An antibody Fv against a bacterial M15 peptidase

The target is a bacterial peptidase of the M15 family, or possibly one domain of it. The site is the exposed face of a helix near the start of the chain, together with neighbouring loops and a second helical stretch. All structures and binding outcomes here are computed predictions, and none has been measured in an experiment.

Target sequence: MTMMLSPHFSLAEFQVTNTGLPNVAGPTARSRMTALCHEVLEPLREDLGQPVHVTSGYRSREVNEEVNGSKTSQHMAGEAADIAVDGAPARDIAAAIVRLGLPFDQVIWYDPERGGHVHVSYTSRWNPRRQVLHAPAAGGYTEGL

Starting antibody: VH: QVQLQESGAEVMKPGASVKISCKATGYISPVSETEWVKQRPGHGLEWIGEIIPKYGSTYYNEKFKGKATFTADTSSNTAYMQLSSLTSEDSAVYYCARHHNDNLYWGQGTTLTVSS VL: DIELTQSPATLSVTPGDSVSLSCRASQSVQEDLHWYQQKSHESPRLLIKYASESLSGIPSRFSGSGSGTDFTLSINSVETEDFGMYFCQQESGDAWTFGGGTKLEIK

A model of the two together, with the target as the first chain:
């Protein structure tokens, strides 16, 4: 039985981890994941006309450390998801988020050599950065699409 | 500069229902959670649950399912908690709290007295 | 539910003393533990979030430490305005829970 955060996104898929470590979101993180789904992921899914796969959602502190995540990672706050869409390059997904004017805080699109996914976040804790970054195969980050 | 104003103290009879309001002044995002907390002497602080005003999405502490019901009106920036089938165990101070700017702002509390 | 046990129940001190308040969880809450102050006739106020993170507007004499099951709130050189109740609260489990509190009172 899967609790739904929004029509097409479940709590269970946001809590999936390959680390084997505990990864259960508390109430505040669950509410923030709900907002991310409603404000960003559902409109994106509707526009693309196909499923948006959450490959990493909520990260407990233990999970975040195991995957070498930032100590200030929005995944730990329930504000971020790594997503992919079958047959869509990461850049095209990021471009759709920007084109739709979705209220993101950060978007990072990764070259295939670095996973080929998109990291997207939403926050109500502060005024959003509306930051778009590229993670190129060579490493590091650059601004923009 | 964010302030939360709760509705005034209530004296109620057993079996009645009551609705407590929590109005925010100043800007708070309608997707920020509103928390509800009960405080009784000898029982400390108890989390009742939360609501996201924009979506009406609610998460209840299991202890309060069937007792508490949350609603919100984003146009008036007001959250509500209804308590049903009141008993003396419901006599307490009830707080609302809202997340804003990585902090948590609290209402002044609403005292509920349930007596026959 | 995750039970939080605070000790001592009451701590009597003179202004200028330094004190430590303990909070122990029945199971690991990692660092998802917060500290609140509640003065007489007032609402709770968040002091420390995520075990040790400071907040704007909270005096630097307040600090937090710990992870897992054992947590400490430290007040360096207590001031007269610090007397009141202190609660820990966790948000790691399915529901928030609060400790029973420590009363900080003048000796």
């Amino acid at each position: 039985m899967t609790m739904m955060l929004s029509p097409h996104f479940s709590l269970a898929e946001f809590q999936v981890t390959n680390t084997g470590l505990p990864n259960v979101a508390g109430p505040t993180a669950r509410s923030r994941m709900t907002a991310l789904c409603h404000e960003v992921l559902e409109p994106l899914r509707e526009d693309l006309g196909q499923p948006v796969h959450v490959t990493s959602g909520y990260r407990s502190r233990e999970v975040n450390e195991e995957v070498n995540g930032s100590k200030t990672s929005q995944h730990m706050a329930g504000e971020a998801a790594d997503i992919a869409v079958d047959g869509a390059p990461a850049r095209d997904i990021a471009a759709a988020i920007v084109r739709l004017g979705l209220p993101f805080d950060q978007v990072i699109w990764y070259d295939p050599e670095r996973g080929g996914h998109v990291h997207v976040s939403y926050t109500s804790r502060w005024n959003p950065r509306r930051q778009v970054l590229h993670a190129p195969a060579a490493g590091g980050y650059t601004e923009g699409l | 500069q964010v302030q939360l104003q709760e509705s005034g103290a209530e004296v109620m009879k057993p079996g009645a229902s009551v609705k407590i309001s929590c109005k925010a002044t100043g800007y708070i995002s309608p997707v920020s959670e509103t928390e509800w907390v009960k405080q009784r002497p000898g029982h400390g602080l108890e989390w009742i649950g939360e609501i996201i005003p924009k979506y009406g999405s609610t998460y209840y502490n299991e202890k309060f399912k069937g007792k508490a019901t949350f609603t919100a009106d984003t146009s008036s920036n007001t959250a509500y908690m209804q308590l049903s089938s009141l008993t003396s165990e419901d006599s307490a101070v009830y707080y609302c709290a809202r997340h804003h700017n990585d902090n948590l702002y609290w209402g002044q509390g609403t005292t509920l007295t349930v007596s026959s | 539910d995750i039970e939080l046990t605070q000790s001592p129940a009451t701590l009597s001190v003179t202004p200028g003393d330094s004190v430590s308040l303990s909070c122990r969880a029945s199971q690991s809450v990692q660092e998802d533990l917060h500290w609140y102050q509640q003065k007489s006739h007032e609402s709770p106020r968040l002091l420390i979030k995520y075990a040790s993170e400071s907040l704007s507007g909270i005096p630097s004499r307040f600090s937090g430490s710990g992870s897992g099951t054992d947590f400490t709130l430290s007040i360096n050189s207590v001031e007269t305005e610090d007397f009141g109740m202190y609660f820990c609260q966790q948000e790691s489990g399915d529901a928030w829970t609060f400790g029973g509190g420590t009363k900080l009172e003048i000796k």

Antibody residues carry H: for the heavy chain or L: for the light chain, while target residues have no prefix. Numbering runs sequentially along each chain and follows no antibody scheme. The main helix of the site spans Pro27 to Glu39, with Arg61 and Glu62 on one flank and Tyr122 to Arg125 on another. Each mutant is compared with the parent sequence, meaning the best design up to that point.

What does L:Q30L, in CDR-L1, do? Predicted affinity decreases sharply. L:Gln30 rests against Arg61 and Glu62 and hydrogen bonds to the target backbone there. Leucine touches the same residues but has no polar group for such bonding, which suggests that bulk alone serves this charged patch poorly.

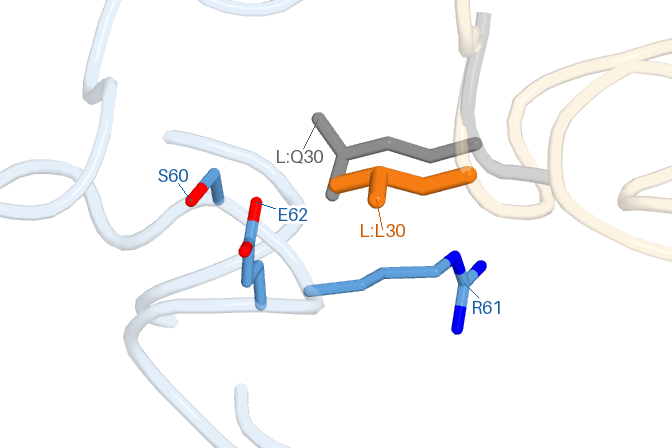
Close-up of L:Q30L near Ser60, Arg61 and Glu62, with the old side chain in gray, the new one in orange and target residues in blue. Throughout, dashed lines are the polar contacts of just the one model drawn; some don't hold up in repeat predictions, and the text doesn't count them.

How do H:E50A and H:Y59R fare together in CDR-H2? Predicted affinity is far lower. In the parent, H:Glu50 lies against Pro27 and hydrogen bonds to Ser31, while H:Tyr59 leans on Arg30 and hydrogen bonds to Thr34. The mutant has no reliably modelled binding position. Losing an acid and adding a positive charge near Arg30 could both hurt, but their effects cannot be separated.

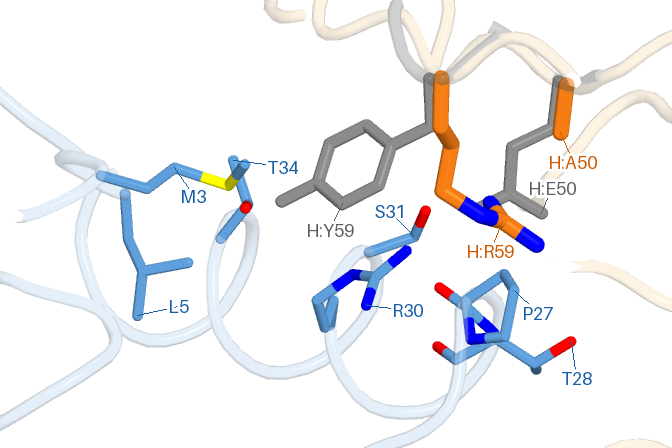
Close-up of H:E50A and H:Y59R, overlaid on the parent's pose, near Pro27, Arg30, Ser31 and Thr34.

What follows from L:D94G in CDR-L3? Predicted affinity increases. L:Asp94 forms a salt bridge with Arg30 and also hydrogen bonds to it through its own backbone. Glycine keeps the backbone bond, and H:Glu50 takes over the salt bridge while losing its contact with Pro27. L:Glu91 also gains a hydrogen bond to the Thr28 backbone. Removing one acid may let Arg30 settle with a better placed partner. This mutant becomes the parent.

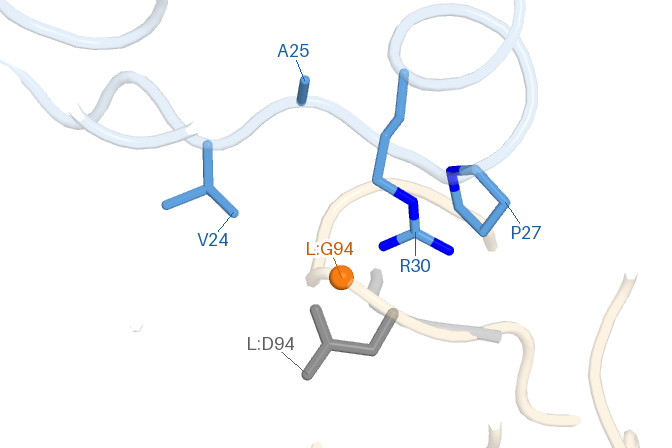
Close-up of L:D94G with Val24, Ala25, Pro27 and Arg30.

What is the effect of H:Y55R in CDR-H2? Predicted affinity falls steeply. H:Tyr55 lies across Thr34, Ala35, His38 and Glu39 and hydrogen bonds to Glu39. Arginine could in principle pair with that glutamate, yet the mutant finds no dependable placement on the target. A flexible charged chain is probably a poor substitute for a flat ring on this helix surface.

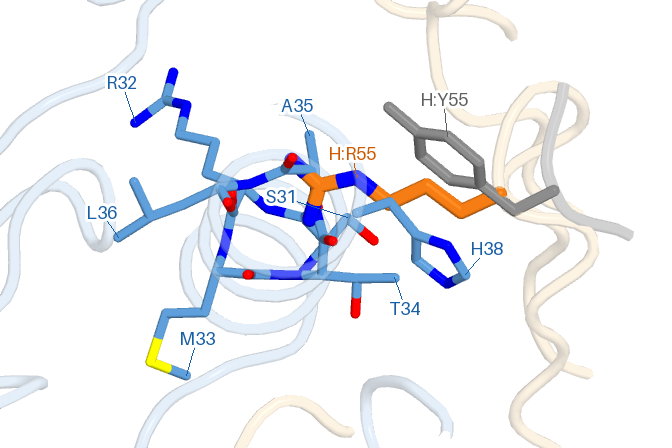
Close-up of H:Y55R, overlaid on the parent's pose, beside Thr34, Ala35 and His38.

How does L:Y50F, in CDR-L2, compare with the parent? Its predicted affinity is lower. L:Tyr50 only grazes Thr28, and phenylalanine, which lacks the hydroxyl, makes no lasting contact. So faint a contact explains little, though a wholly nonpolar ring may be unwelcome at this edge of the interface.

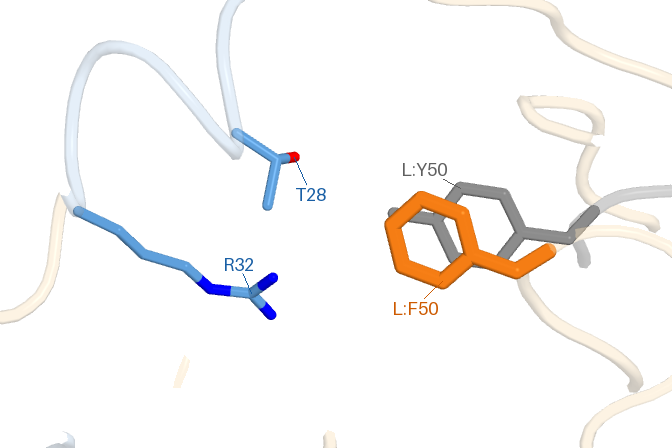
Close-up of L:Y50F with Thr28 and Arg32.

And L:Y50Q at the same position? Predicted affinity is essentially unchanged, and the parent stays. Glutamine also loses the light touch on Thr28, so that loss is unlikely to account for the phenylalanine result. Polarity may matter more here than the ring does.

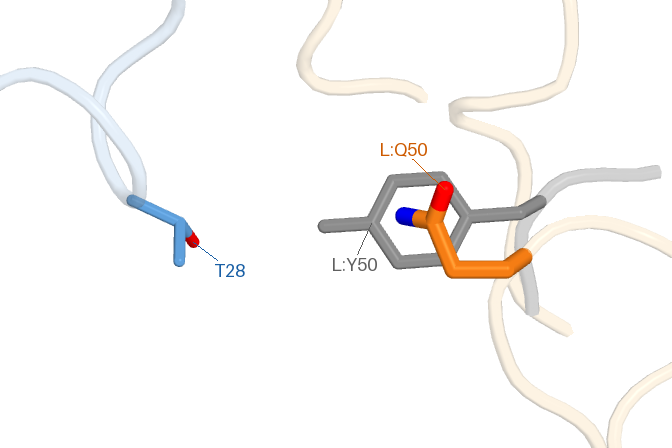
Close-up of L:Y50Q with Thr28.

What happens with H:V31A in CDR-H1? Predicted affinity stays about level. H:Val31 brushes Ala35, Glu39, Tyr122 and Ser124, whereas the shorter alanine holds no consistent contact. Elsewhere, L:Gln30 gains packing against Arg61, and H:Asp102 loses its packing and salt bridge with Arg125. These changes may offset one another, or may simply be peripheral. The replacement is not kept.

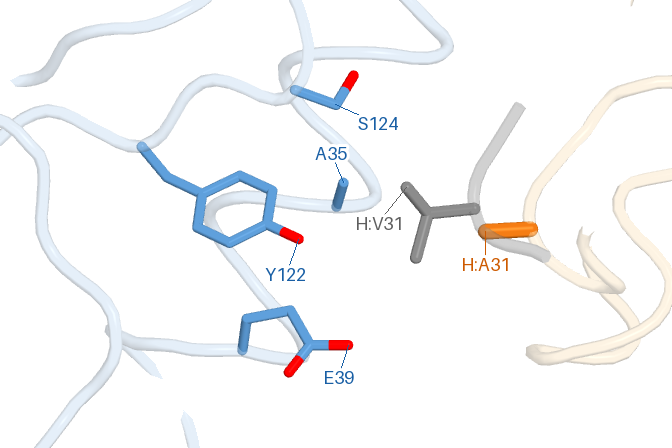
Close-up of H:V31A with Ala35, Glu39, Tyr122 and Ser124.

What comes of combining H:Y55G and H:S57T in CDR-H2? There is a large decrease in predicted affinity, and the complex cannot be modelled with confidence. Glycine removes the ring that covers Thr34 through Glu39, while threonine adds a methyl group where H:Ser57 skims Thr34 and His38. Given the H:Y55R result, the missing tyrosine is a plausible cause, but the threonine is not tested alone.

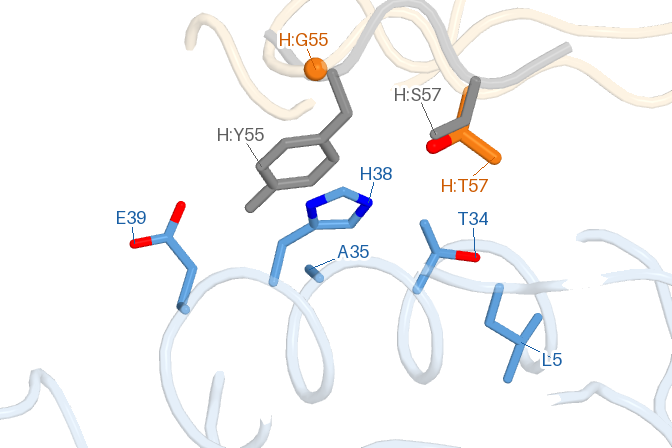
Close-up of H:Y55G and H:S57T, overlaid on the parent's pose, near Thr34, Ala35, His38 and Glu39.

What about L:D32K in CDR-L1 together with L:Y50N in CDR-L2? Predicted affinity is higher. L:Asp32 just reaches Tyr58, and the longer lysine lightly touches Met76 as well. Asparagine at L:50 gives up the faint contact with Thr28 but keeps the position polar. These small changes do not clearly explain the gain, and neither replacement can take the credit alone. Both are carried forward.

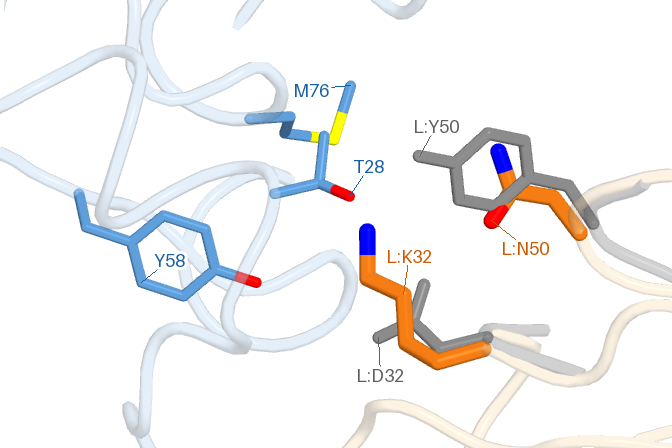
Close-up of L:D32K and L:Y50N with Thr28, Tyr58 and Met76.

What does L:E91Q do in CDR-L3? Predicted affinity drops a long way. L:Glu91 hydrogen bonds to both the side chain and the backbone of Thr28. Glutamine, nearly the same size but neutral, loses these bonds and rests against Pro27. Thr28 sits in the first turn of the helix, where free backbone NH groups and the helix dipole generally favor a negative charge, so the carboxylate is probably what matters.

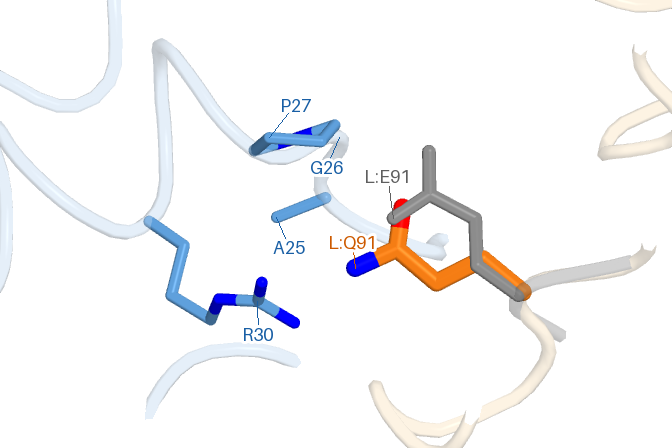
Close-up of L:E91Q, with the parent overlaid on the mutant's pose, near Ala25, Gly26, Pro27 and Arg30.

Where does H:I52S, in CDR-H2, lead? It leads to much lower predicted affinity. H:Ile52 sits snugly against Ser31 and Thr34, while serine only grazes Ser31, and the antibody shifts on the target. H:Val31 and H:Glu33 pick up contacts with Ser124, and H:Tyr59 trades Met3 for Pro27. H:Glu33 loses its packing on Ser31, and H:Glu50 its salt bridge with Arg30. The branched hydrophobic side chain seems to hold the surrounding residues in register.

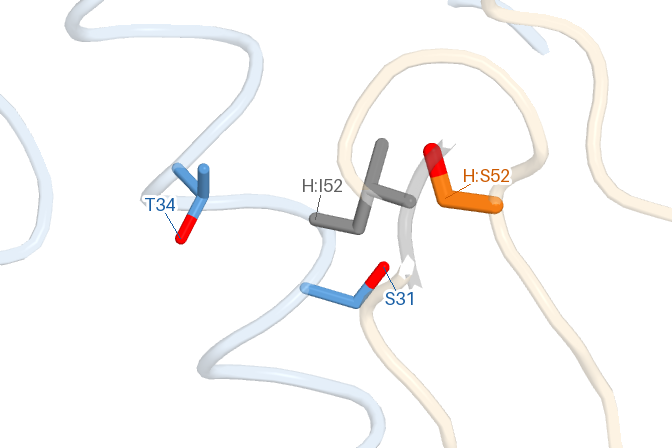
Close-up of H:I52S with Ser31 and Thr34.

How does L:Q30R fare in CDR-L1? Predicted affinity decreases. In this parent, L:Gln30 simply lies against Glu62. Arginine keeps that contact and adds a salt bridge, while H:Glu33 loses its packing on Ser31. The contacts give no clear explanation, although an exposed salt bridge often gains little over contact with water, and the nearby Arg61 may disfavor another positive charge.

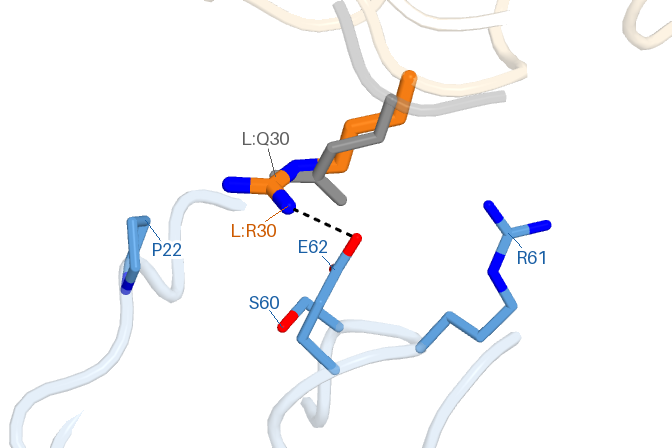
Close-up of L:Q30R with Pro22, Ser60, Arg61 and Glu62.

What is the result of L:E91D in CDR-L3? Predicted affinity rises. Aspartate keeps the charge and the hydrogen bonds to the side chain and backbone of Thr28, and now packs against that residue too. L:Gln30 moves from Glu62 to Ser60 and hydrogen bonds to the Arg61 backbone, while L:Lys32 gains a hydrogen bond to the Met76 backbone. The shorter acid may draw the light chain into a closer fit. This mutant is the new parent.

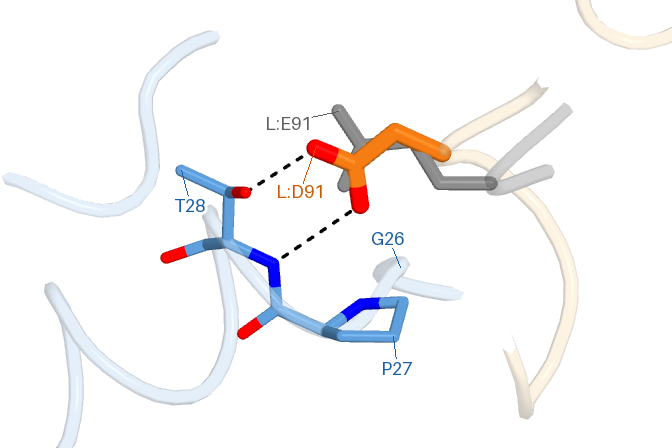
Close-up of L:E91D with Gly26, Pro27 and Thr28.

What happens with L:G93I in the same loop? Predicted affinity is much lower. L:Gly93 passes lightly over Ala25, Gly26 and Pro27, whereas isoleucine makes no stable contact. L:Asp91 loses its packing on Thr28 and its bond to the Thr28 backbone, and L:Gln30 leaves Ser60. A bulky branched residue probably cannot fit the space or backbone shape that glycine allows.

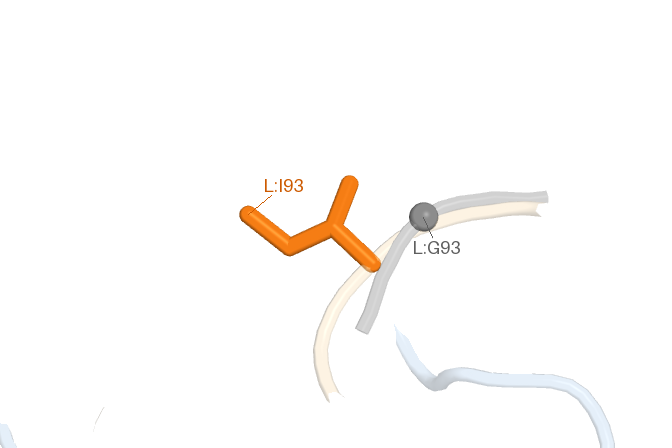
Close-up of L:G93I, with no target residue near enough to be drawn.

What does L:D91A do in CDR-L3? Predicted affinity decreases greatly. Alanine cannot make the aspartate's hydrogen bonds to Thr28 and merely brushes Gly26 and Pro27. L:Gln30 slips from Ser60 and the Arg61 backbone back to Glu62, and L:Lys32 loses its bond to Met76, although H:Glu50 regains contact with Pro27. Together with the glutamine result, this suggests that the position needs an acid, and that shortness alone is not enough.

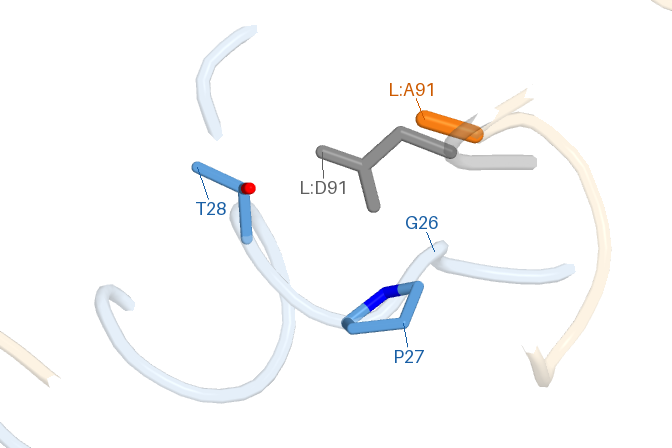
Close-up of L:D91A with Gly26, Pro27 and Thr28.

The best design overall carries L:D32K, L:Y50N, L:E91D and L:D94G, with the heavy chain unchanged. Its predicted affinity is far higher than that of the starting antibody, and its interface is modelled with confidence.

Best design: VH: QVQLQESGAEVMKPGASVKISCKATGYISPVSETEWVKQRPGHGLEWIGEIIPKYGSTYYNEKFKGKATFTADTSSNTAYMQLSSLTSEDSAVYYCARHHNDNLYWGQGTTLTVSS VL: DIELTQSPATLSVTPGDSVSLSCRASQSVQEKLHWYQQKSHESPRLLIKNASESLSGIPSRFSGSGSGTDFTLSINSVETEDFGMYFCQQDSGGAWTFGGGTKLEIK

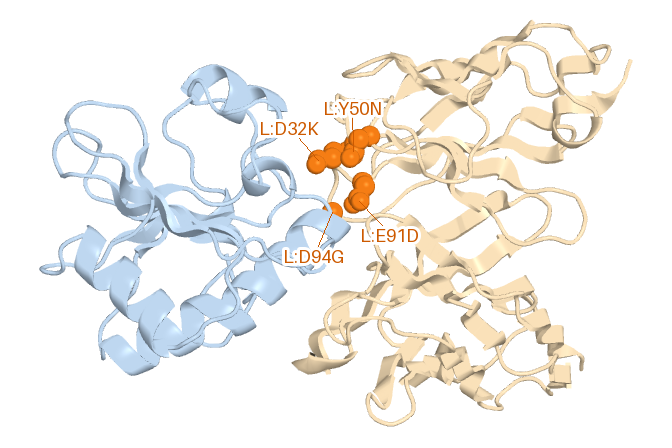
The whole final complex, with the target in pale blue, the antibody in pale orange and side chains that differ from the start as orange spheres.

Against this target, the predictions favor a close fit along the helix from Pro27 to Glu39. At its start, they favor an acid at L:91 bonded to Thr28, with aspartate ahead of glutamate, and glycines at L:93 and L:94. Further along, they favor hydrophobic H:Ile52 against Ser31 and Thr34, and aromatic H:Tyr55 over Ala35, His38 and Glu39. H:Glu50, which meets Arg30 and Ser31, and H:Tyr59, which meets Arg30 and Thr34, appear worth keeping, though they are tested only together.

On the flank, the predictions favor glutamine at L:30 and the combination of L:Lys32 with L:Asn50, while H:31 tolerates a smaller residue. The model also places H:Trp47 and L:Trp96 on Pro27 and pairs H:Lys54 with Glu39, L:Glu31 with Arg61 and H:Asp102 with Arg125, but no mutant replaces these. The changes to avoid, on these predictions, are neutralizing L:91, adding bulk at L:93, shrinking H:52, removing the ring at H:55, and putting leucine or arginine at L:30 or phenylalanine at L:50.